A phenylalanine on a helix of the SpoIIAA-like protein from Nannocystis is the landmark of this binding site. Acidic residues surround it, and a nearby loop offers a proline and an arginine. The binder is an antibody Fv.

Target sequence: MPFRYEELVTPRGRPYVRVHVSGDISLGDAEEYVTRFLGPYRGRHVLSVVASGTEYSAKARKHLLSMSDAGPHATVTTSALVRAAINLMTRFANTGKYRVFADEFEAMAWLDDQEA

Starting design: VH: EVQLVESGGGLVQPGGSLRLSCAASGFTFEYYRDNWVRQAPGKGLEWVGQIIKTSSGITTHYAESVKGRFTISRDDSKNSLYLQMNSLKTEDTAVYYCARIRAYGPYGDDYWGQGTTVTVSS VL: DIVMTQTPLSLSVTPGQPASISCKSSQSVRLTEKVLALNWVLQKPGQSPQRLIYEVSKRASGVPDRFSGSGSGTDFTLKISRVEAEDVGVYYCMQNRKTLTFGQGTKLEIK

This is the structural model for those sequences.
Amino acid sequence: MPFRYEELVTPRGRPYVRVHVSGDISLGDAEEYVTRFLGPYRGRHVLSVVASGTEYSAKARKHLLSMSDAGPHATVTTSALVRAAINLMTRFANTGKYRVFADEFEAMAWLDDQEA
Amino acid sequence: EVQLVESGGGLVQPGGSLRLSCAASGFTFEYYRDNWVRQAPGKGLEWVGQIIKTSSGITTHYAESVKGRFTISRDDSKNSLYLQMNSLKTEDTAVYYCARIRAYGPYGDDYWGQGTTVTVSS
Amino acid sequence: DIVMTQTPLSLSVTPGQPASISCKSSQSVRLTEKVLALNWVLQKPGQSPQRLIYEVSKRASGVPDRFSGSGSGTDFTLKISRVEAEDVGVYYCMQNRKTLTFGQGTKLEIK
Repeated sequence: MPFRYEELVTPRGRPYVRVHVSGDISLGDAEEYVTRFLGPYRGRHVLSVVASGTEYSAKARKHLLSMSDAGPHATVTTSALVRAAINLMTRFANTGKYRVFADEFEAMAWLDDQEA
Repeated sequence: EVQLVESGGGLVQPGGSLRLSCAASGFTFEYYRDNWVRQAPGKGLEWVGQIIKTSSGITTHYAESVKGRFTISRDDSKNSLYLQMNSLKTEDTAVYYCARIRAYGPYGDDYWGQGTTVTVSS
Repeated sequence: DIVMTQTPLSLSVTPGQPASISCKSSQSVRLTEKVLALNWVLQKPGQSPQRLIYEVSKRASGVPDRFSGSGSGTDFTLKISRVEAEDVGVYYCMQNRKTLTFGQGTKLEIK
């Protein structure tokens, strides 16, 4: 299972969804992810924690960039290359409230500062 | 309510070893930084080190004065934090506190234990 | 490491008078665009430390409004508008951006 979802509360008391991401992410996986955050989790604050060794197919990455009007979204990964790629893609896609971090505490602090 | 209780302090000779424990009750350790802080007699507070567990993993950091001699660990099944102190010096004599400190935000207070005394003396 | 420098190191204050403590950090304590990880901690005689102020200026639960914090950049101030007998103890500025470091402490006494 490439995505594991938890509904939690931030240090400031804000509801959010934490997503654990691992394995090889297919287009089908990306479609499910986007459907969830444009439907039942629409507008939610999201913390996505990406495990070491996670791989995204080119089609999956392209589909994830189509996700607009989602709530604030922070992604945590230890890969500097992945962070640079995500930052470039999100700037191009003009998603607004999407940030990537190496440090989970910084990610949570940023996420908690965002309005829904 | 979270409560922290230190134990394991005592008298030890220079070069000796001692293991301190910090038992936590109440909440899990997510999004707090668990720290050891010490206070030598008549002196100010000095940070010793921290252990952080998040969904991303476990990291530790140490003050330069204890690096290589002290090791912080945790046992989530016992909700406990440990400080292993090796190659003790007289300068390590202090009251040792464990502290759970939030990174930011309005909810909850920081939690400090009552302290446990370590005396390093010939 | 971030070095925190406090002044003064001791204060003797007549009850009802104001007190002010300064803290300077050797480098930025900024965590986010909105959050500076600068705190004030009080250790009353015979007690464990307790946090009074977090995020530069926000009071912890139960802290009287006579305590206020301010500052920007690397310069920070704790003020007590009217000192009371219960305020005696040692005050530390503390940064917790990533690691945790304390200033030297300021001992507050009543005249």

Every structure and every shift in binding described here is a computed prediction, and none has been checked by experiment. Antibody residues are marked HC (heavy chain) or LC (light chain), while target residues have no prefix. Numbering runs sequentially along each chain.

In the starting design, that phenylalanine, F105, is ringed by HC Y31, HC R33, HC I52, HC T54 and HC A103. The second heavy-chain loop, CDR-H2, hydrogen-bonds to E104 at one end of the helix, and CDR-L1 reaches D113 at the other. Each mutant is compared with the current lead, which at first is this design.

HC R33K, in CDR-H1, is predicted to improve binding. Arginine and lysine both rest against F105, so the position keeps its contact and its charge with a slimmer tip. Elsewhere, HC Y107 gains a backbone-to-backbone hydrogen bond with P11. Lysine may let the neighboring loops settle more comfortably, though its own contact does not explain the gain. This mutant becomes the current lead.

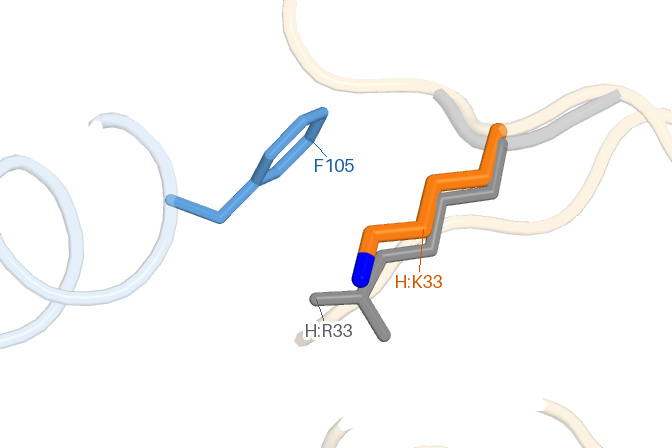
HC R33K beside target F105, with the old side chain in gray, the new one in orange and the target in blue. The close-ups each come from a single predicted structure, whose polar contacts are dashed; some don't hold up in repeat predictions, and the text doesn't count them.

Pairing HC S55M in CDR-H2 with LC V35Y in CDR-L1 is expected to reduce affinity sharply. In the current lead, HC S55 touches V49 and hydrogen-bonds to E104 through both side chain and backbone, while LC V35 only grazes R12 and D113. The mutant cannot be placed reliably on the target. Both replacements are larger and methionine lacks serine's hydroxyl, so either could be responsible.

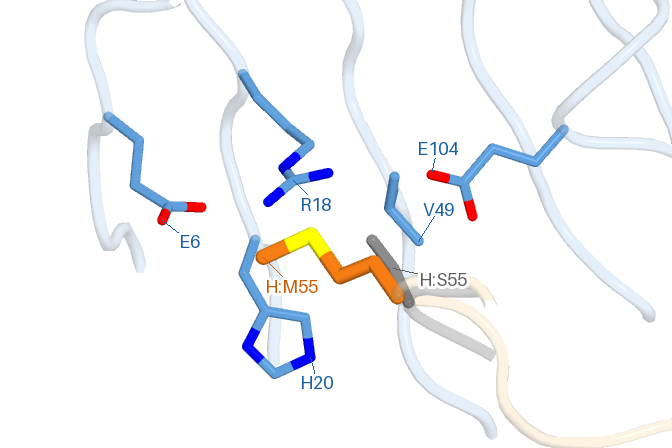
HC S55M with target R18, H20, V49 and E104.

In CDR-H3, HC Y104R is predicted to impair binding severely. The tyrosine spans two parts of the site, lying against P11 and R12 in the loop and M108, A109 and D112 in the helix. It also hydrogen-bonds to D112 and the M108 backbone. With arginine, no dependable complex emerges. A positive charge might seem a good match for D112, but arginine probably cannot replace the ring's fit, and it would sit near R12.

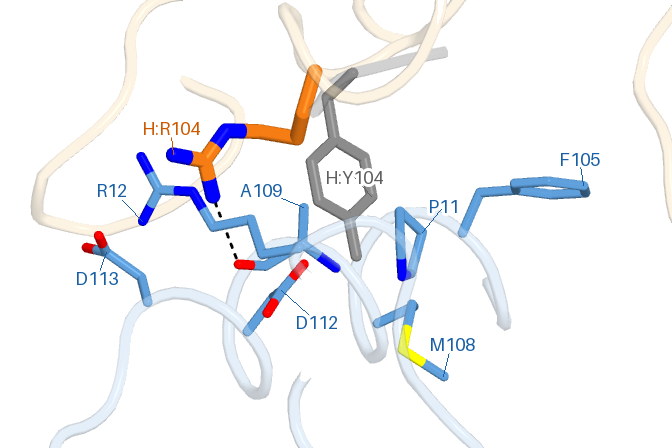
HC Y104R among target P11, R12, M108, A109 and D112.

HC S55W is expected to reduce affinity. Tryptophan lies against the strand residues R18, H20 and V49, but gives up serine's hydrogen bonds to E104. HC Y31 also loses its hold on E104 and F105, bonding instead to Y16 and the V9 backbone. The added surface apparently does not make up for the disruption around E104, and the current lead stands.

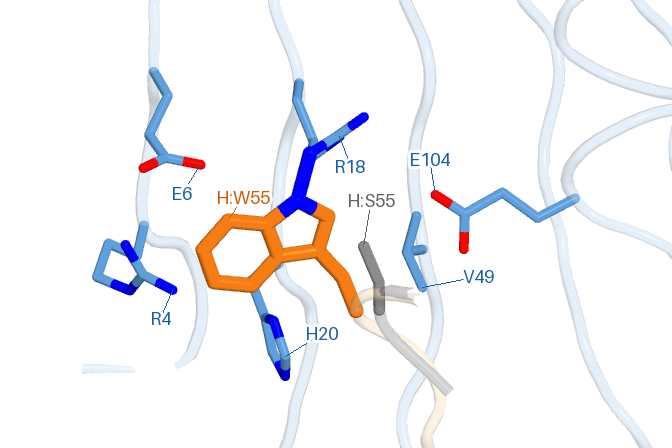
HC S55W near target R18, H20, V49 and E104.

The CDR-L1 change LC T32S is expected to enhance affinity. Serine keeps threonine's contact with A109 and its hydrogen bond to D113, while losing contact with W110. Around it, HC Y104 gains a hydrogen bond to the A109 backbone, LC L31 reaches F105, and the LC E33 backbone bonds to D113. Removing a methyl group plausibly lets the antibody sit closer along the helix. The change joins HC R33K in the current lead.

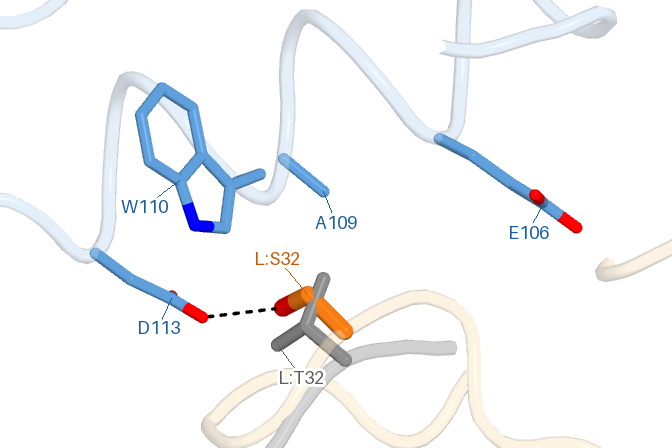
LC T32S alongside target E106, A109, W110 and D113.

Combining HC Y107N in CDR-H3 with LC S32T is predicted to impair binding. HC Y107 lies against V9, P11 and G13 and makes a backbone hydrogen bond to P11, whereas asparagine finds no lasting contact. Restoring the threonine recovers W110, but the neighboring contacts that arrived with serine disappear. That reversal probably accounts for some of the decline, leaving the asparagine's share uncertain. Neither change is kept.

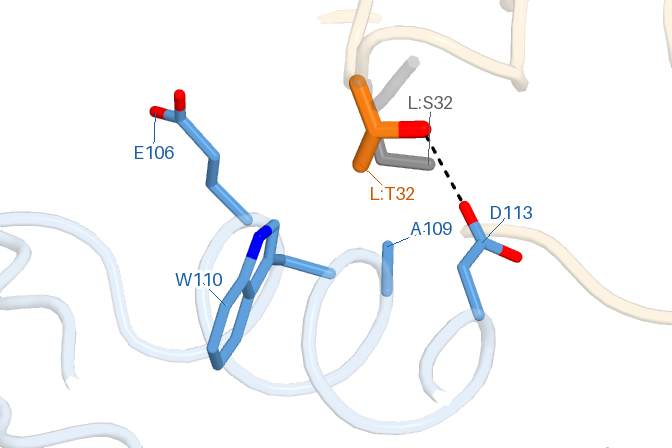
LC S32T with target E106, A109, W110 and D113.

With HC S56N, in CDR-H2, predicted binding is essentially unchanged. In the current lead, this serine only brushes V49 and E104. Asparagine extends toward V50, A51, V76 and T78 as well, but all its contacts remain faint. Meanwhile, LC L31 loses touch with F105 and LC V35 with A109. The longer reach seems to offer nothing firm, so serine stays.

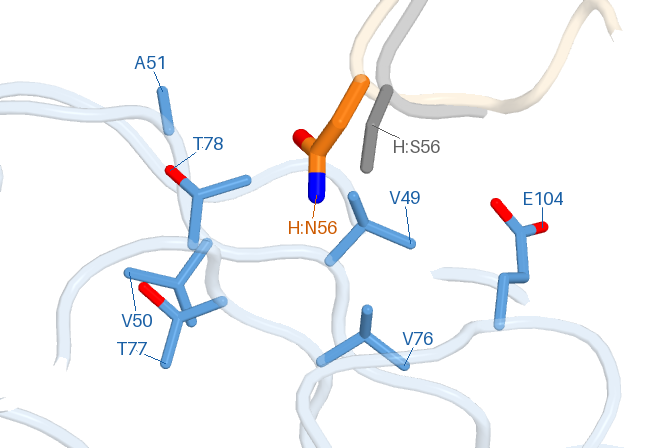
HC S56N near target V49, A51, V76, T78 and E104.

LC V35E is expected to reduce affinity greatly. The valine rests against A109 in the current lead, and the glutamate mutant has no trustworthy bound arrangement. Although R12 is nearby as a possible partner, so is D113. A likely explanation is that a carboxylate is poorly tolerated beside this acidic helix, especially where it would have to shed water.

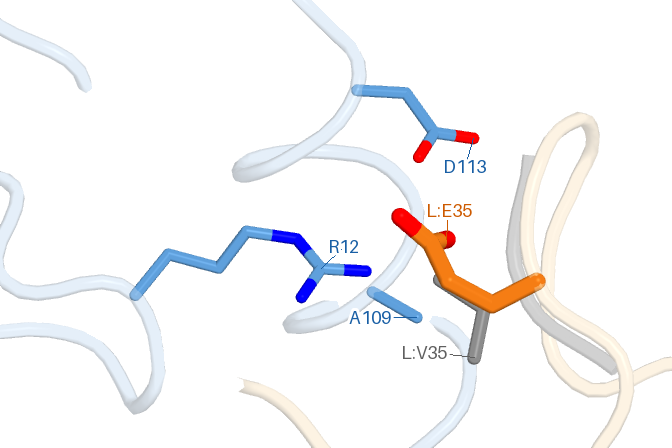
LC V35E, overlaid on the earlier design's pose, with target R12, A109 and D113.

Together, HC S55I and the CDR-L1 change LC K34V are predicted to impair binding. Isoleucine touches H20 and V49 but forfeits the hydrogen bonds that serine now makes to R18 and E104. Valine still contacts D113 and bonds to it through its own backbone, but loses lysine's bond to the D113 backbone. HC T54 also slips off F105, and CDR-H3 loses hydrogen bonds to A109 and P11. Both changes remove polar contacts, so the cost cannot be assigned to one alone.

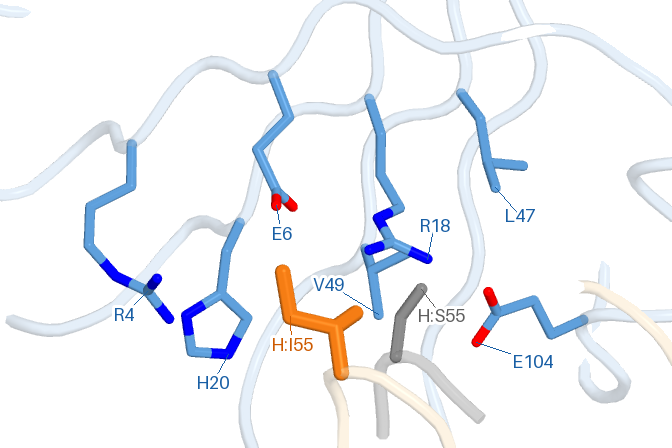
HC S55I with target R18, H20, V49 and E104.

A mutant carrying HC S56F and, in CDR-L1, LC L31T is expected to reduce affinity. Phenylalanine finds a patch formed by V49, V76, T77 and T78. Leucine had covered F105, E106 and A109, while the shorter threonine merely skims E106. The antibody shifts on the target, gaining some contacts but pulling HC Y31 and HC Y104 off P11. The new ring could be tugging it out of place, or the missing leucine could be letting it slide. The current lead is retained.

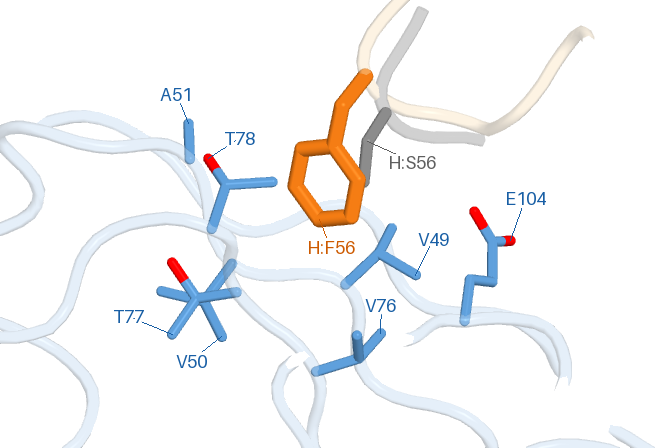
HC S56F beside target V49, V76, T77 and T78.

HC G105L, in CDR-H3, is predicted to impair binding by a wide margin. Glycine has only slight contact with P11 and R12, and leucine does settle against P11. Its neighbors pay for it, however: HC Y104 loses its hydrogen bond to A109, and HC Y107 loses both its V9 contact and its backbone bond to P11. Glycine's small size or backbone freedom probably allows the loop shape that these contacts need.

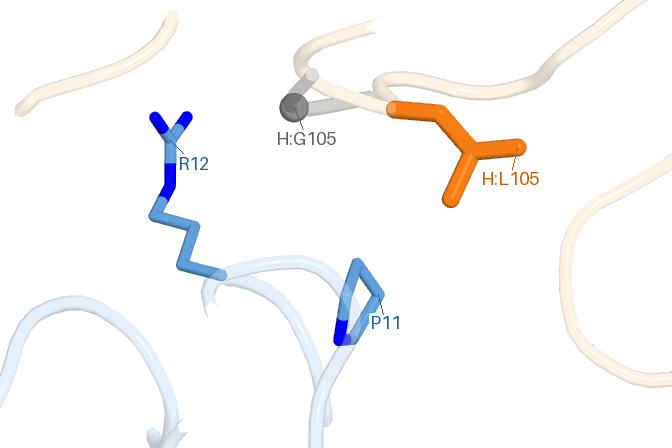
HC G105L next to target P11 and R12.

Making HC Y104F and LC L31G at once is expected to reduce affinity steeply. Phenylalanine keeps the ring but lacks the hydroxyl of a tyrosine that hydrogen-bonds to D112 and the backbones of M108 and A109. Glycine removes the side chain covering F105, E106 and A109. The mutant yields no reliable binding geometry, and the effects of the two losses cannot be separated.

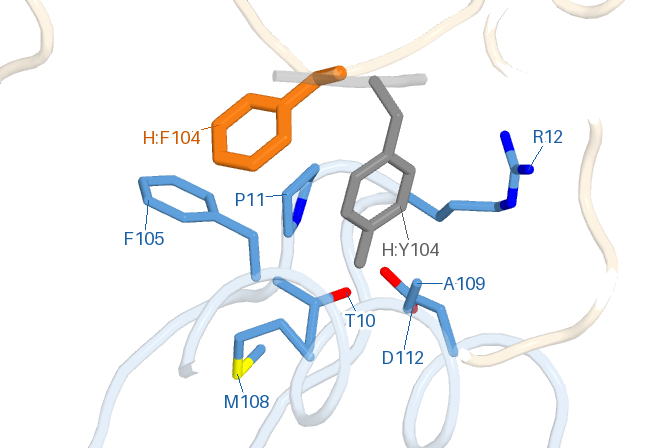
HC Y104F, overlaid on the earlier design's pose, with target P11, R12, M108, A109 and D112.

LC V35T with LC A37L, both in CDR-L1, is predicted to improve binding. Threonine is about the size of valine, but trades the A109 contact for a hydrogen bond to R12. LC position 37 makes no sustained contact with the target as either alanine or leucine. Elsewhere, HC R102 gains a hydrogen bond to the P11 backbone, while HC Y107 leaves V9. The bond to R12 is an appealing explanation, although leucine might help by supporting the loop. Both changes enter the current lead.

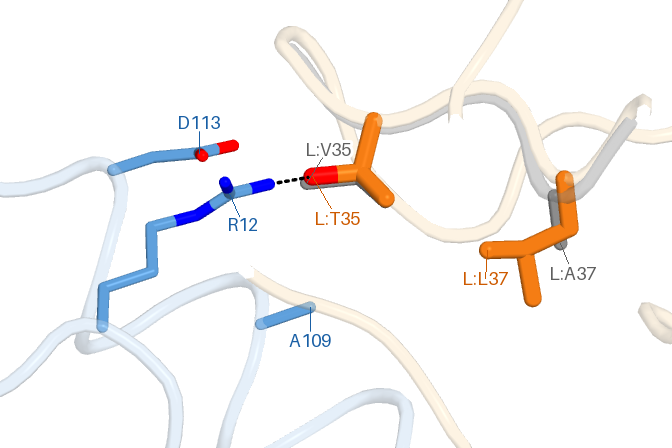
LC V35T and LC A37L with target R12, A109 and D113.

The charge reversal LC E33K, also in CDR-L1, is expected to leave affinity about the same. Either residue hydrogen-bonds to D113 through its backbone, which may be why the side chain matters little. HC T54 and HC S56 gain hydrogen bonds to E104, while HC Y104 loses its packing against D112 and LC R97 its packing against E106. The glutamate stays.

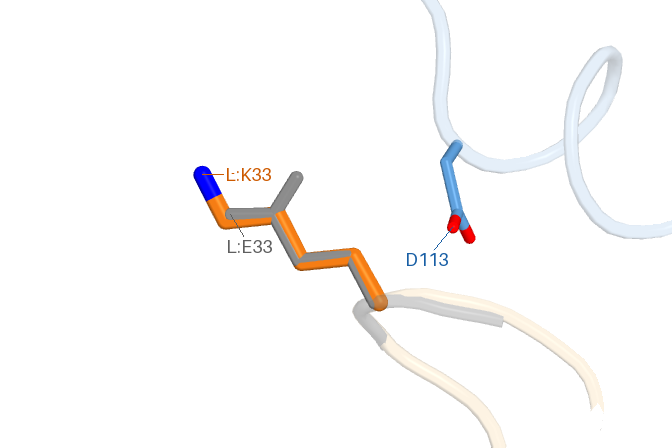
LC E33K beside target D113.

The best design overall carries HC R33K, LC T32S, LC V35T and LC A37L. It is predicted to bind far better than the starting design, and its interface is modelled with confidence.

Final design: VH: EVQLVESGGGLVQPGGSLRLSCAASGFTFEYYKDNWVRQAPGKGLEWVGQIIKTSSGITTHYAESVKGRFTISRDDSKNSLYLQMNSLKTEDTAVYYCARIRAYGPYGDDYWGQGTTVTVSS VL: DIVMTQTPLSLSVTPGQPASISCKSSQSVRLSEKTLLLNWVLQKPGQSPQRLIYEVSKRASGVPDRFSGSGSGTDFTLKISRVEAEDVGVYYCMQNRKTLTFGQGTKLEIK

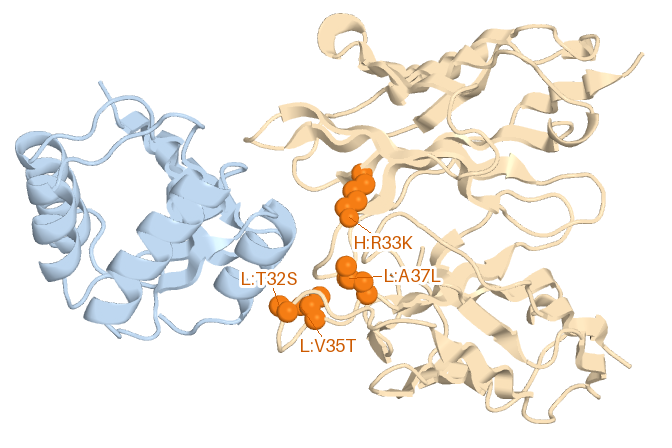
The whole final complex, with the target in pale blue, the binder in pale orange and the side chains that differ from the start as orange spheres.

For this target, the predictions favor a binder that covers F105 and holds both ends of its helix with hydrogen bonds. HC Y31, HC K33, HC I52, HC T54, HC A103 and LC L31 supply the cover. Tyrosine is favored at HC 104, where it links the helix to the P11 loop, with glycine next to it at HC 105. Small hydroxyl-bearing side chains suit the margins: HC S55 for E104 and R18, LC S32 for D113, and probably LC T35 for R12, though that change comes only in company with LC A37L. Salt bridges from HC E30 to R18, LC E55 to R12 and LC R97 to E106 complete the modelled interface, but no mutant tests them directly.

The predictions argue against bulky side chains at HC 55 or HC 105, arginine at HC 104 and glutamate at LC 35. Less certainly, they also discourage shortening LC L31. Above all, they disfavor extra hydrophobic contact that comes at the price of existing hydrogen bonds.